The target is RNA 3'-terminal phosphate cyclase from Parasutterella.

Target sequence: METLKIDGSIGHGGGQILRSALALSAILGKPFEMHSVRKDRNQSGLRRQHLCGVLATAEICGAKLEGAELGSEDLLFIPKKIKAGTYQFAVGTGGSVSLVLQSVLLPLAVQKVNYLGLKAEA

Starting minibinder: QGPDFLQLTVYDDDKTVPDAFANIKDQLREQFPDSPDLEGILAEVDMLEAEALRVIAEKEGNQ

The two are predicted to dock like this:
């Protein structure tokens, strides 16, 4: 399967292109490669919040990753099938909960899987 | 203080998207009642629900 190549600086490098690419990749099962991730930003590349979304999306679909580290301007994301199961995501503050939900809820819903429980552990 | 982990259970069953999203919102309200972020998170979940329903309708309409 050919890997879609995406310019990550589109939309002023604000990260929205990355979030959309991750969701669609997980839904469609199509790998993508992104370059120039957030290149035009003061702090370029993946920041903690963007990395959180990459890792959460990878978790639900068992993706293979290259470049999933802080500061990276390149990312390769190769999804597998989303499966039923229990997923646990490391989060920090309540803001991290929002980032995980933004990343995973749409792919999970489209794949006709259901959510019965949200559990926070301190 | 917030949680260390967020856990989602994904079932292979017949619950609808609105029912699943309602349950998640109920759990968020129950577990984070005093969070200043709660209303924003709930609004984001509503937006994601609407988008999910739109995507599902498009997939089914292509049958």

All structures and outcomes here are computed predictions, untested by experiment.

The first design, Leu8Glu/Ile56Val, hurts predicted binding. It puts a charge in place of a hydrophobic side chain on the binder's strand and shortens a residue in its second helix. Neither this design nor the start can be placed reliably on the target, so contacts cannot explain the loss. The start remains the reference, the best design so far and the one on which the next swaps are made.

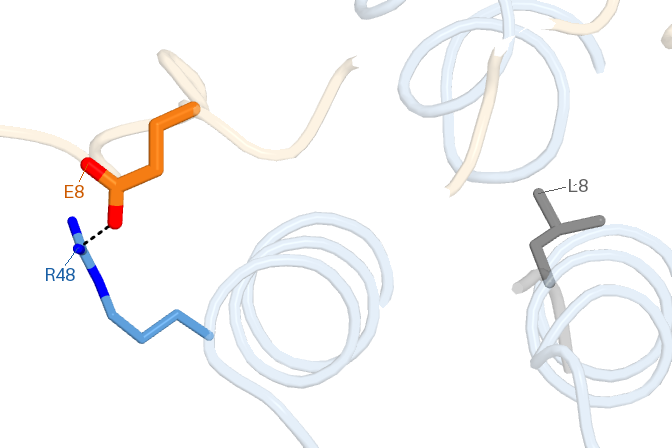
Leu8Glu near target Arg48, with the old binder laid onto the new pose, the old side chain in gray, the new in orange and target residues in blue. Each close-up shows one of several predicted models, with close polar atoms joined by dashes; the text goes by what most predictions agree on, which may be fewer bonds.

With Val10Gln/Tyr11Ser, the binder's predicted affinity falls. The end of its strand turns polar and the following loop loses an aromatic ring. Less hydrophobic surface may be the cost, but the binding mode is too uncertain to tell.

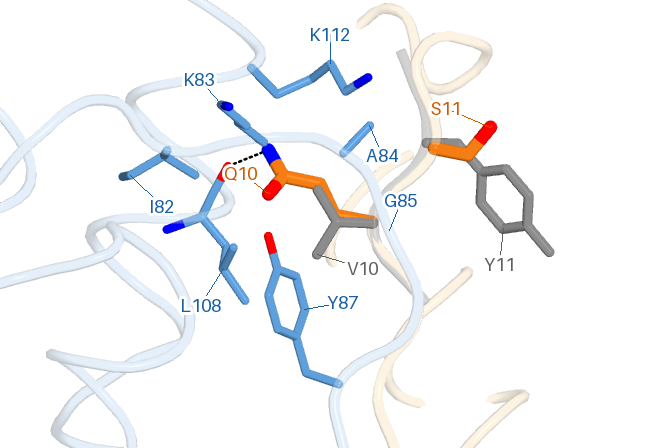
Val10Gln/Tyr11Ser with target Ala84, Gly85, Tyr87, Leu108 and Lys112.

The Asp12Glu/Phe32Val design has about the same modelled affinity as the reference. One loop swap lengthens an acid, and the other trades a ring for a small branched side chain. No dependable placement emerges, and neither swap is kept.

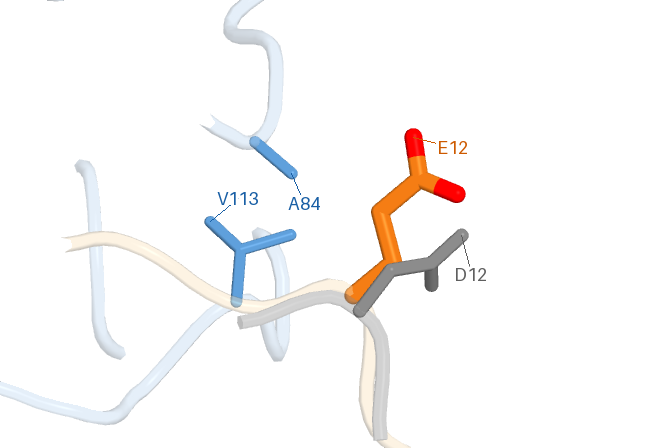
Asp12Glu with target Ala84 and Val113.

Val10Phe/Gln27Ile/Gln31Ala/Glu51Asp is a loss for predicted binding. It enlarges a strand residue, removes polar amides from the binder's first helix and shortens an acid in the second. With the complex still unresolved, no single swap can be blamed.

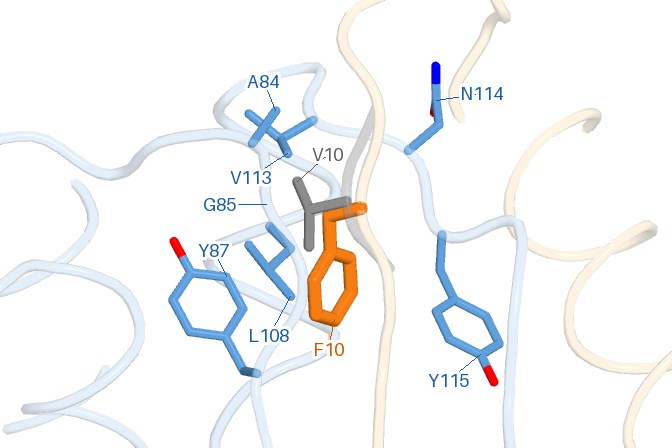
Val10Phe among target Ala84, Tyr87, Leu108 and Tyr115.

Under Leu6Gln/Leu8Val/Val10Lys/Glu44Pro, computed affinity moves downward. Binder positions 6, 8 and 10 should share a face of the strand, which becomes much less hydrophobic, and proline tends to disrupt a helix. Either could matter, though there are no trustworthy contacts to check.

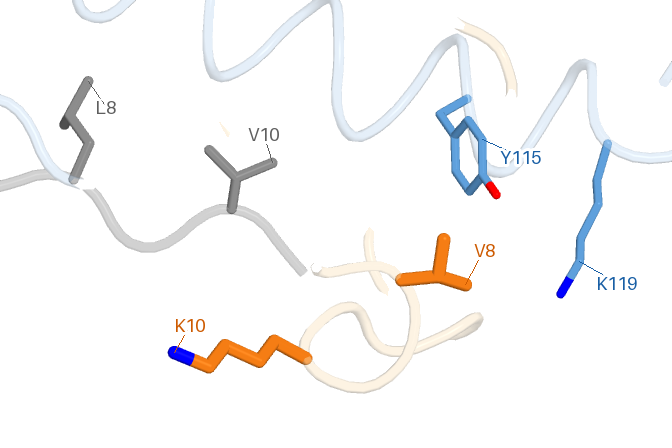
Leu8Val/Val10Lys near target Tyr115 and Lys119, with the old binder laid onto the new pose.

The outcome of Asp4Gln/Ala52Gln is weaker predicted engagement of the target. A charge disappears from the loop before the binder's strand, and a small residue in its second helix becomes longer and polar. The placement stays uncertain, leaving the cause open, and the start is still the reference.

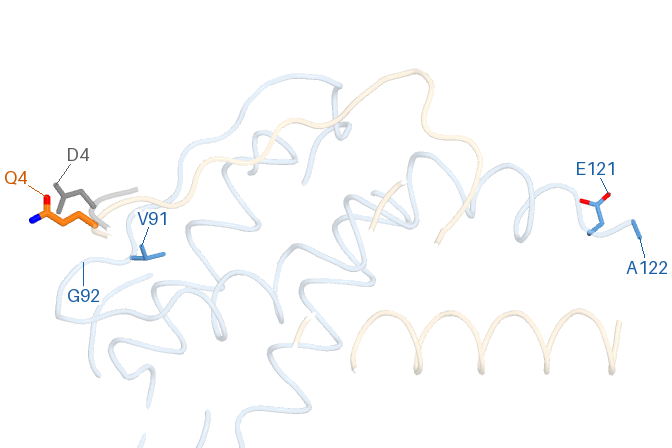
Asp4Gln with target Val91, Gly92, Glu121 and Ala122.

When binding is modelled for Asp12Tyr/Lys59Ile, the pair helps. The binder now takes a defined position, with loop residue Tyr12 lying against target Ala84 and Val113, and Ile59 of the second helix grazing target Val110. Both swaps replace a charge with a side chain better suited to nonpolar neighbours, which plausibly explains the gain, although their shares cannot be separated. This design becomes the reference.

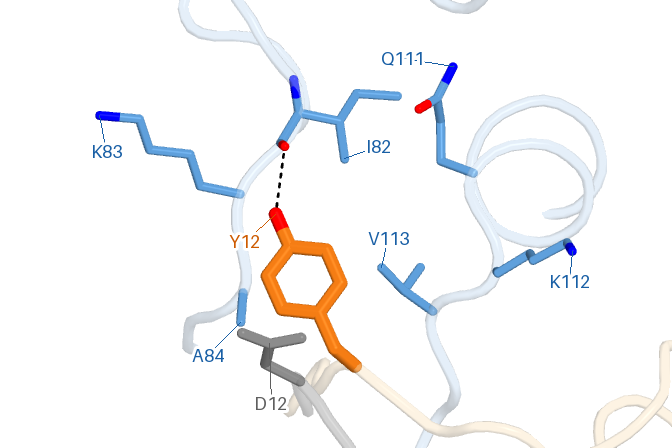
Asp12Tyr with target Ala84, Gln111, Lys112 and Val113.

Modified by Thr9Lys/Thr16Ser, the binder rises in predicted affinity. On its strand, Thr9 hydrogen-bonds to target Thr86 and pairs its backbone with target Gly117, whereas Lys9 simply rests against Thr86. In the binder's loop, Ser16 brushes target Lys112, where Thr16 has no lasting contact. Elsewhere, binder Ile56 gains target Ala109 and binder Leu28 loses its packing against target Leu101. These mixed exchanges do not clearly explain the improvement. Both swaps go into the reference.

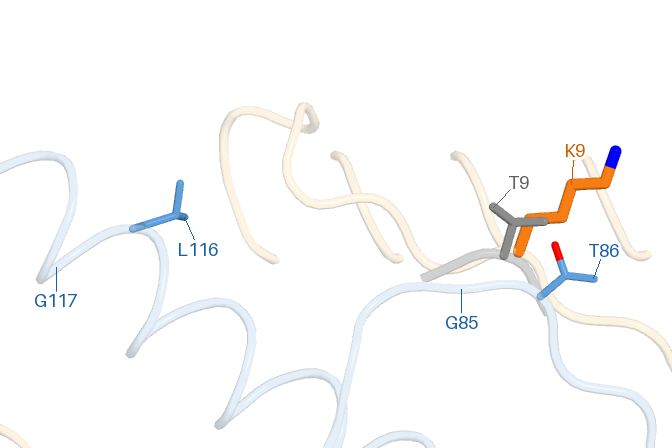
Thr9Lys with target Gly85, Thr86, Leu116 and Gly117.

The Phe5Asp/Tyr12Lys/Ile24Val/Leu48Thr design's predicted affinity decreases sharply. In the reference, binder Phe5 covers target Gln88 and Ala90, Tyr12 meets target Ala84 and Tyr115, and Ile24 just reaches target Leu105. Binder Leu48 sits against the target helix at Leu101, Gln102 and Leu105. After the swaps, the binder has no reliable placement. Shrinking or charging so many packing residues at once probably removes too much nonpolar contact, and the reference stands.

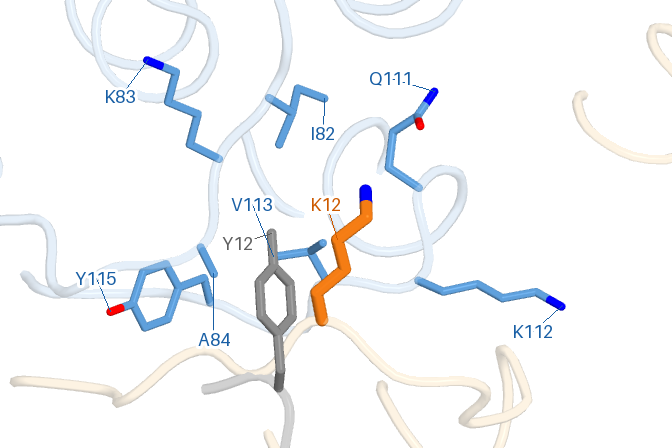
Tyr12Lys with target Ala84, Lys112, Val113 and Tyr115.

Phe5Ile/Tyr12Val/Lys15Ser/Glu44Asp is a setback for modelled binding. Binder Ile5 keeps target Gln88 but loses Ala90, and Val12 only skims target Ala84, Lys112 and Val113. Binder position 15 trades a faint contact with target Leu116 for one with Asn114, while Asp44 hydrogen-bonds to target Ser98 as well as Gln102.

The whole binder shifts, and its strand forms backbone hydrogen bonds with target Leu116, Lys119 and Glu121. Meanwhile binder Leu48 leaves target Leu101, and Ile56 leaves target Ala109 and Val113. The added hydrogen bonds apparently do not repay the lost hydrophobic packing.

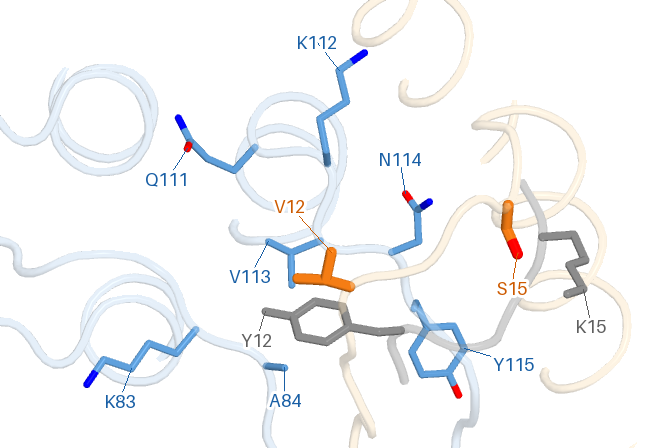
Tyr12Val/Lys15Ser with target Ala84, Lys112, Val113, Asn114 and Tyr115.

Under Ala52Met, predicted affinity moves steeply downward. Ala52, in the binder's second helix, lightly touches target Leu106 and Ala109, and with methionine there the complex is no longer well defined. This swap acts alone, so the loss belongs to it. The likely reason is that the helices approach too closely for a long side chain: a light contact need not mean spare room.

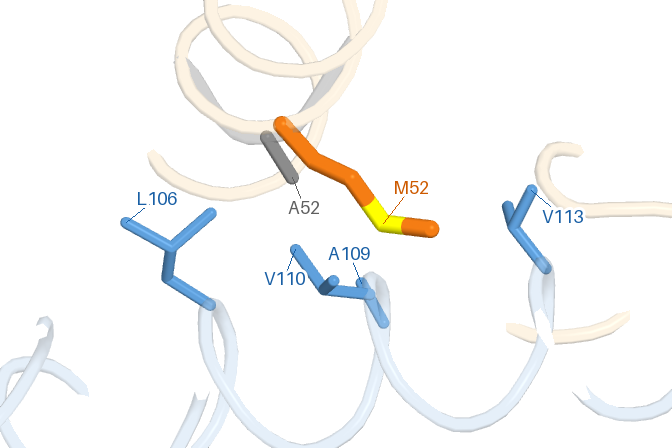
Ala52Met laid onto the earlier design's pose, with target Leu106, Ala109, Val110 and Val113.

For Tyr12Asp/Leu48Asp, the computed outcome is a loss of binding. Binder Asp12 keeps the tyrosine's contacts with target Ala84 and Tyr115, but Asp48 retains only target Leu105, giving up Leu101 and Gln102. Along the same helix, Glu44 loses its hydrogen bond to target Gln102 and Ile56 parts from target Ala109, although binder Asp14 gains a salt bridge to target Lys112. A charge facing the target's leucines is the likelier cause, but it is not tested alone.

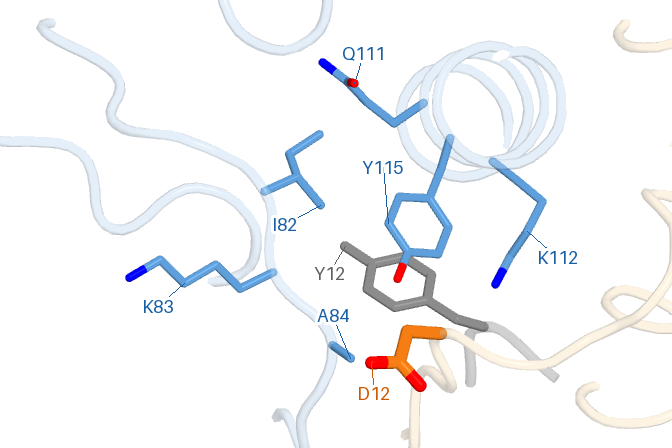
Tyr12Asp with target Ala84, Gln111, Lys112 and Tyr115.

Evaluated on its own, Ala20Met helps predicted binding. Ala20, in the binder's first helix, makes no consistent contact, while methionine reaches target Leu108 and Ala109. Its flexible, nonpolar side chain appears to fill a gap over the target helix. The same substitution has the opposite effect at binder position 52, where alanine is already within reach of the target. Met20 joins the reference.

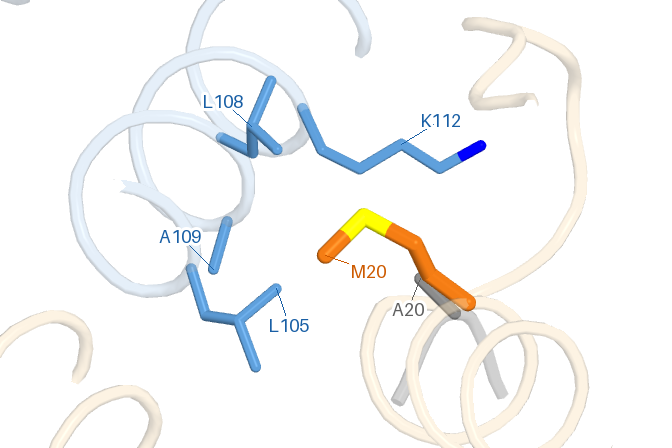
Ala20Met with target Leu105, Leu108, Ala109 and Lys112.

With Phe5Gln/Gln7Trp/Asp14Tyr/Ser16Trp, the binder's expected affinity falls a long way. In the reference, Phe5 and Gln7 lie against the target strand at Ala90 and Thr86 respectively, Asp14 forms a salt bridge with target Lys119, and Ser16 grazes target Lys112. The new design finds no convincing position. It removes the bridging charge and adds bulky rings to the strand and loop, so lost attraction and crowding are both possible causes.

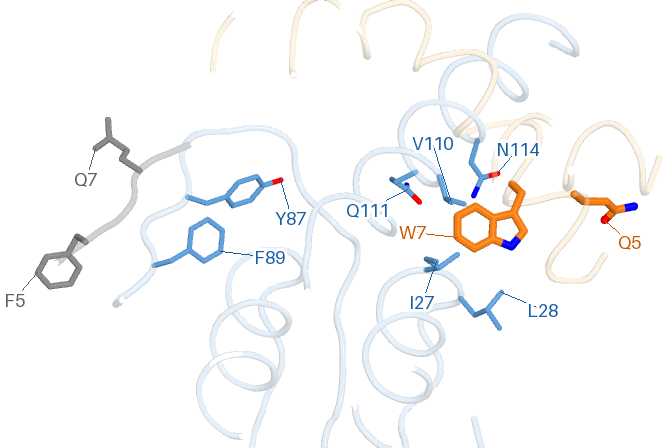
Phe5Gln/Gln7Trp laid onto the earlier design's pose, with target Tyr87, Phe89, Val110 and Gln111.

The Lys9Thr design's predicted affinity decreases greatly. Restoring the starting threonine exchanges the contact with target Thr86 for a backbone hydrogen bond to target Gly117, and the binder shifts. Its Pro3 picks up target Val91 and Ala120, and its Asp4 pairs with the backbone of target Glu121. However, binder Leu6 comes off target Phe89, and Tyr12 off target Gln111 and Tyr115. In this sequence, lysine seems to favor the alignment that preserves that packing, and the reference keeps it.

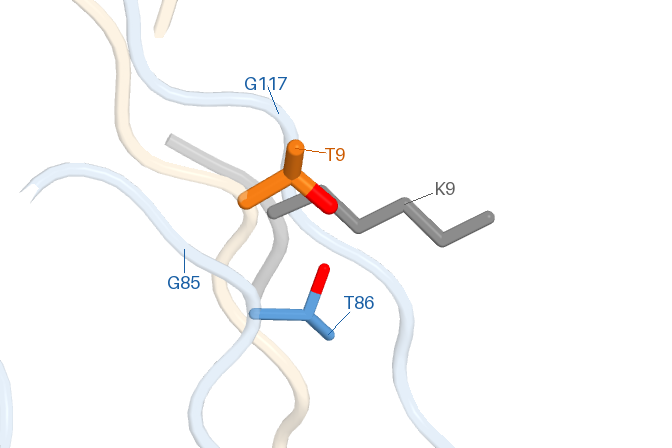
Lys9Thr with target Gly85, Thr86 and Gly117.

Asp4Glu/Lys9Thr/Tyr12Asp/Lys15Ser is a gain for predicted binding. Binder Glu4 keeps the backbone hydrogen bond to target Val91 but not the one to Gly92, and Thr9 now hydrogen-bonds to target Thr86. Binder Asp12 holds target Ala84 and Tyr115 while releasing Gln111 and Lys112. Ser15 retains the binder's backbone bond to target Lys112 and adds a side-chain hydrogen bond.

Removing a lysine and adding an acid may suit this loop to the positive charge of target Lys112. No swap can take sole credit, and Lys9Thr, Tyr12Asp and Lys15Ser each appear in earlier losing designs, so their surroundings seem to matter. All four enter the reference.

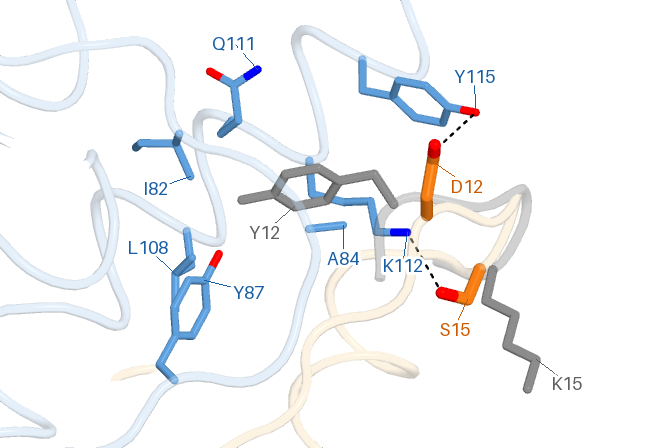
Tyr12Asp/Lys15Ser with target Ala84, Gln111, Lys112 and Tyr115.

Under Glu4Asp/Leu8Val/Ile24Glu/Ala52Lys, modelled affinity moves far downward. The reference's Glu4 and Leu8 pair with the target backbone at Val91 and Tyr87, and Leu8 also leans on target Phe89. Its Ile24 lightly meets target Leu105, as Ala52 does target Leu106 and Ala109. The swaps shorten the strand's leucine and bring charges to this nonpolar surface, leaving no credible placement. Lysine at binder position 52 may also crowd the target, as suspected for methionine.

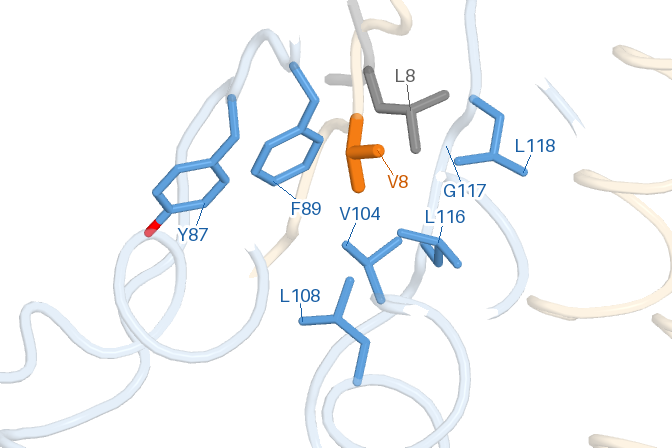
Leu8Val with target Tyr87, Phe89, Val104 and Leu108.

The predicted outcome of Leu28Lys/Glu44Trp/Ala52Gly/Val55Asp is a large loss of binding. In the reference, Glu44 hydrogen-bonds to target Ser98 and Gln102, an arrangement tryptophan is unlikely to reproduce. Binder Leu28 skirts target Val97 and Leu101, and Val55 rests on target Leu106, so both new charges would face nonpolar partners. Glycine removes the methyl group beside target Leu106 and Ala109 and may loosen the binder's helix. The design cannot be placed with confidence, and any of these swaps could contribute.

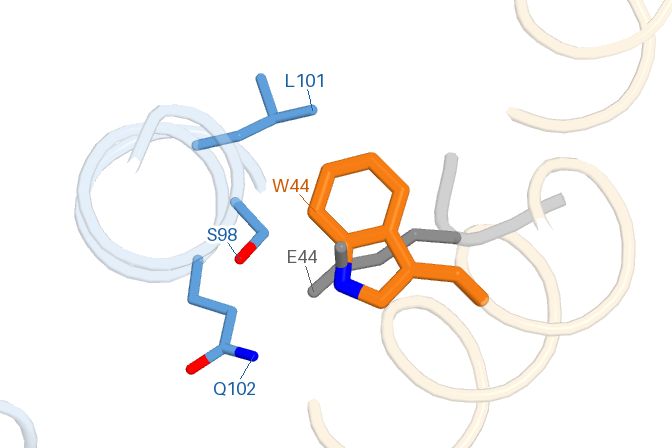
Glu44Trp with target Ser98, Leu101 and Gln102.

When binding is computed for Ile41Leu, the swap makes little difference either way. Ile41, in the binder's second helix, contacts target Val97. Leucine keeps that contact and adds target Ser98, while binder Leu6 also reaches Val97. The two similar side chains seem interchangeable here, and the extra contacts bring no clear benefit. The reference keeps isoleucine.

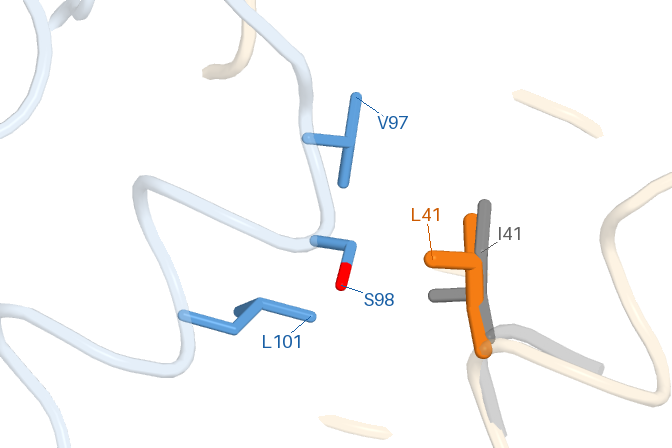
Ile41Leu with target Val97, Ser98 and Leu101.

The best design overall is the reference produced by Asp4Glu/Lys9Thr/Tyr12Asp/Lys15Ser. Because positions 9 and 12 return to their starting residues, it differs from the start by Asp4Glu/Lys15Ser/Thr16Ser/Ala20Met/Lys59Ile. It is predicted to bind far better than the start, with a confidently modelled interface.

Its sequence: QGPEFLQLTVYDDDSSVPDMFANIKDQLREQFPDSPDLEGILAEVDMLEAEALRVIAEIEGNQ

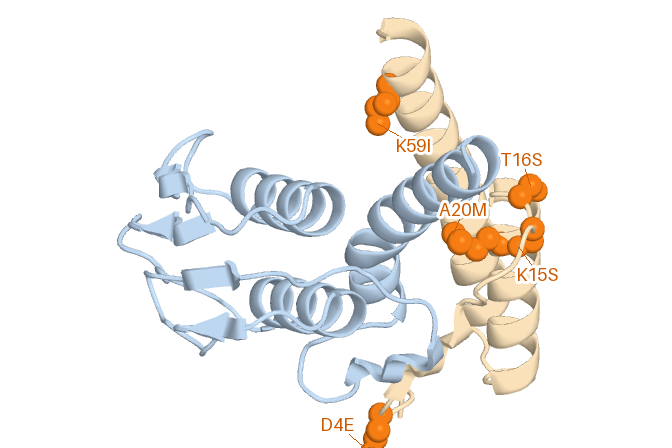
The final complex, with the target in pale blue, the binder in pale orange and side chains that differ from the start as orange spheres.

The predictions favor a binder that pairs a strand with the target's strand and covers the neighbouring helix with hydrophobic side chains. Binder Glu4, Leu6, Leu8 and Val10 make backbone hydrogen bonds to target Val91, Phe89, Tyr87 and Gly85 respectively. Aliphatic residues suit binder positions 6, 8 and 10, which together cover target Tyr87, Phe89, Val100 and Leu108. Against the target helix from Val97 to Val113, the models place binder Met20, Phe21, Phe32, Ile41, Val45, Leu48, Val55 and Ile56. Methionine at position 20 is the only gain isolated by a single swap, and position 41 accepts leucine too.

Polar residues are favored where they have partners: binder Glu44 with target Ser98 and Gln102, binder Asp13 and Ser15 with target Lys112, and binder Asp14 with target Lys119. Binder position 9 can be lysine or threonine and position 12 tyrosine or aspartate, depending on the accompanying residues. The predictions argue for keeping alanine at binder position 52 and against shifts that trade hydrophobic packing for backbone bonds. On the weaker evidence of combined swaps, they also disfavor replacing binder Phe5 with a polar residue or putting charges at binder positions 8, 10, 24, 28, 48 and 55.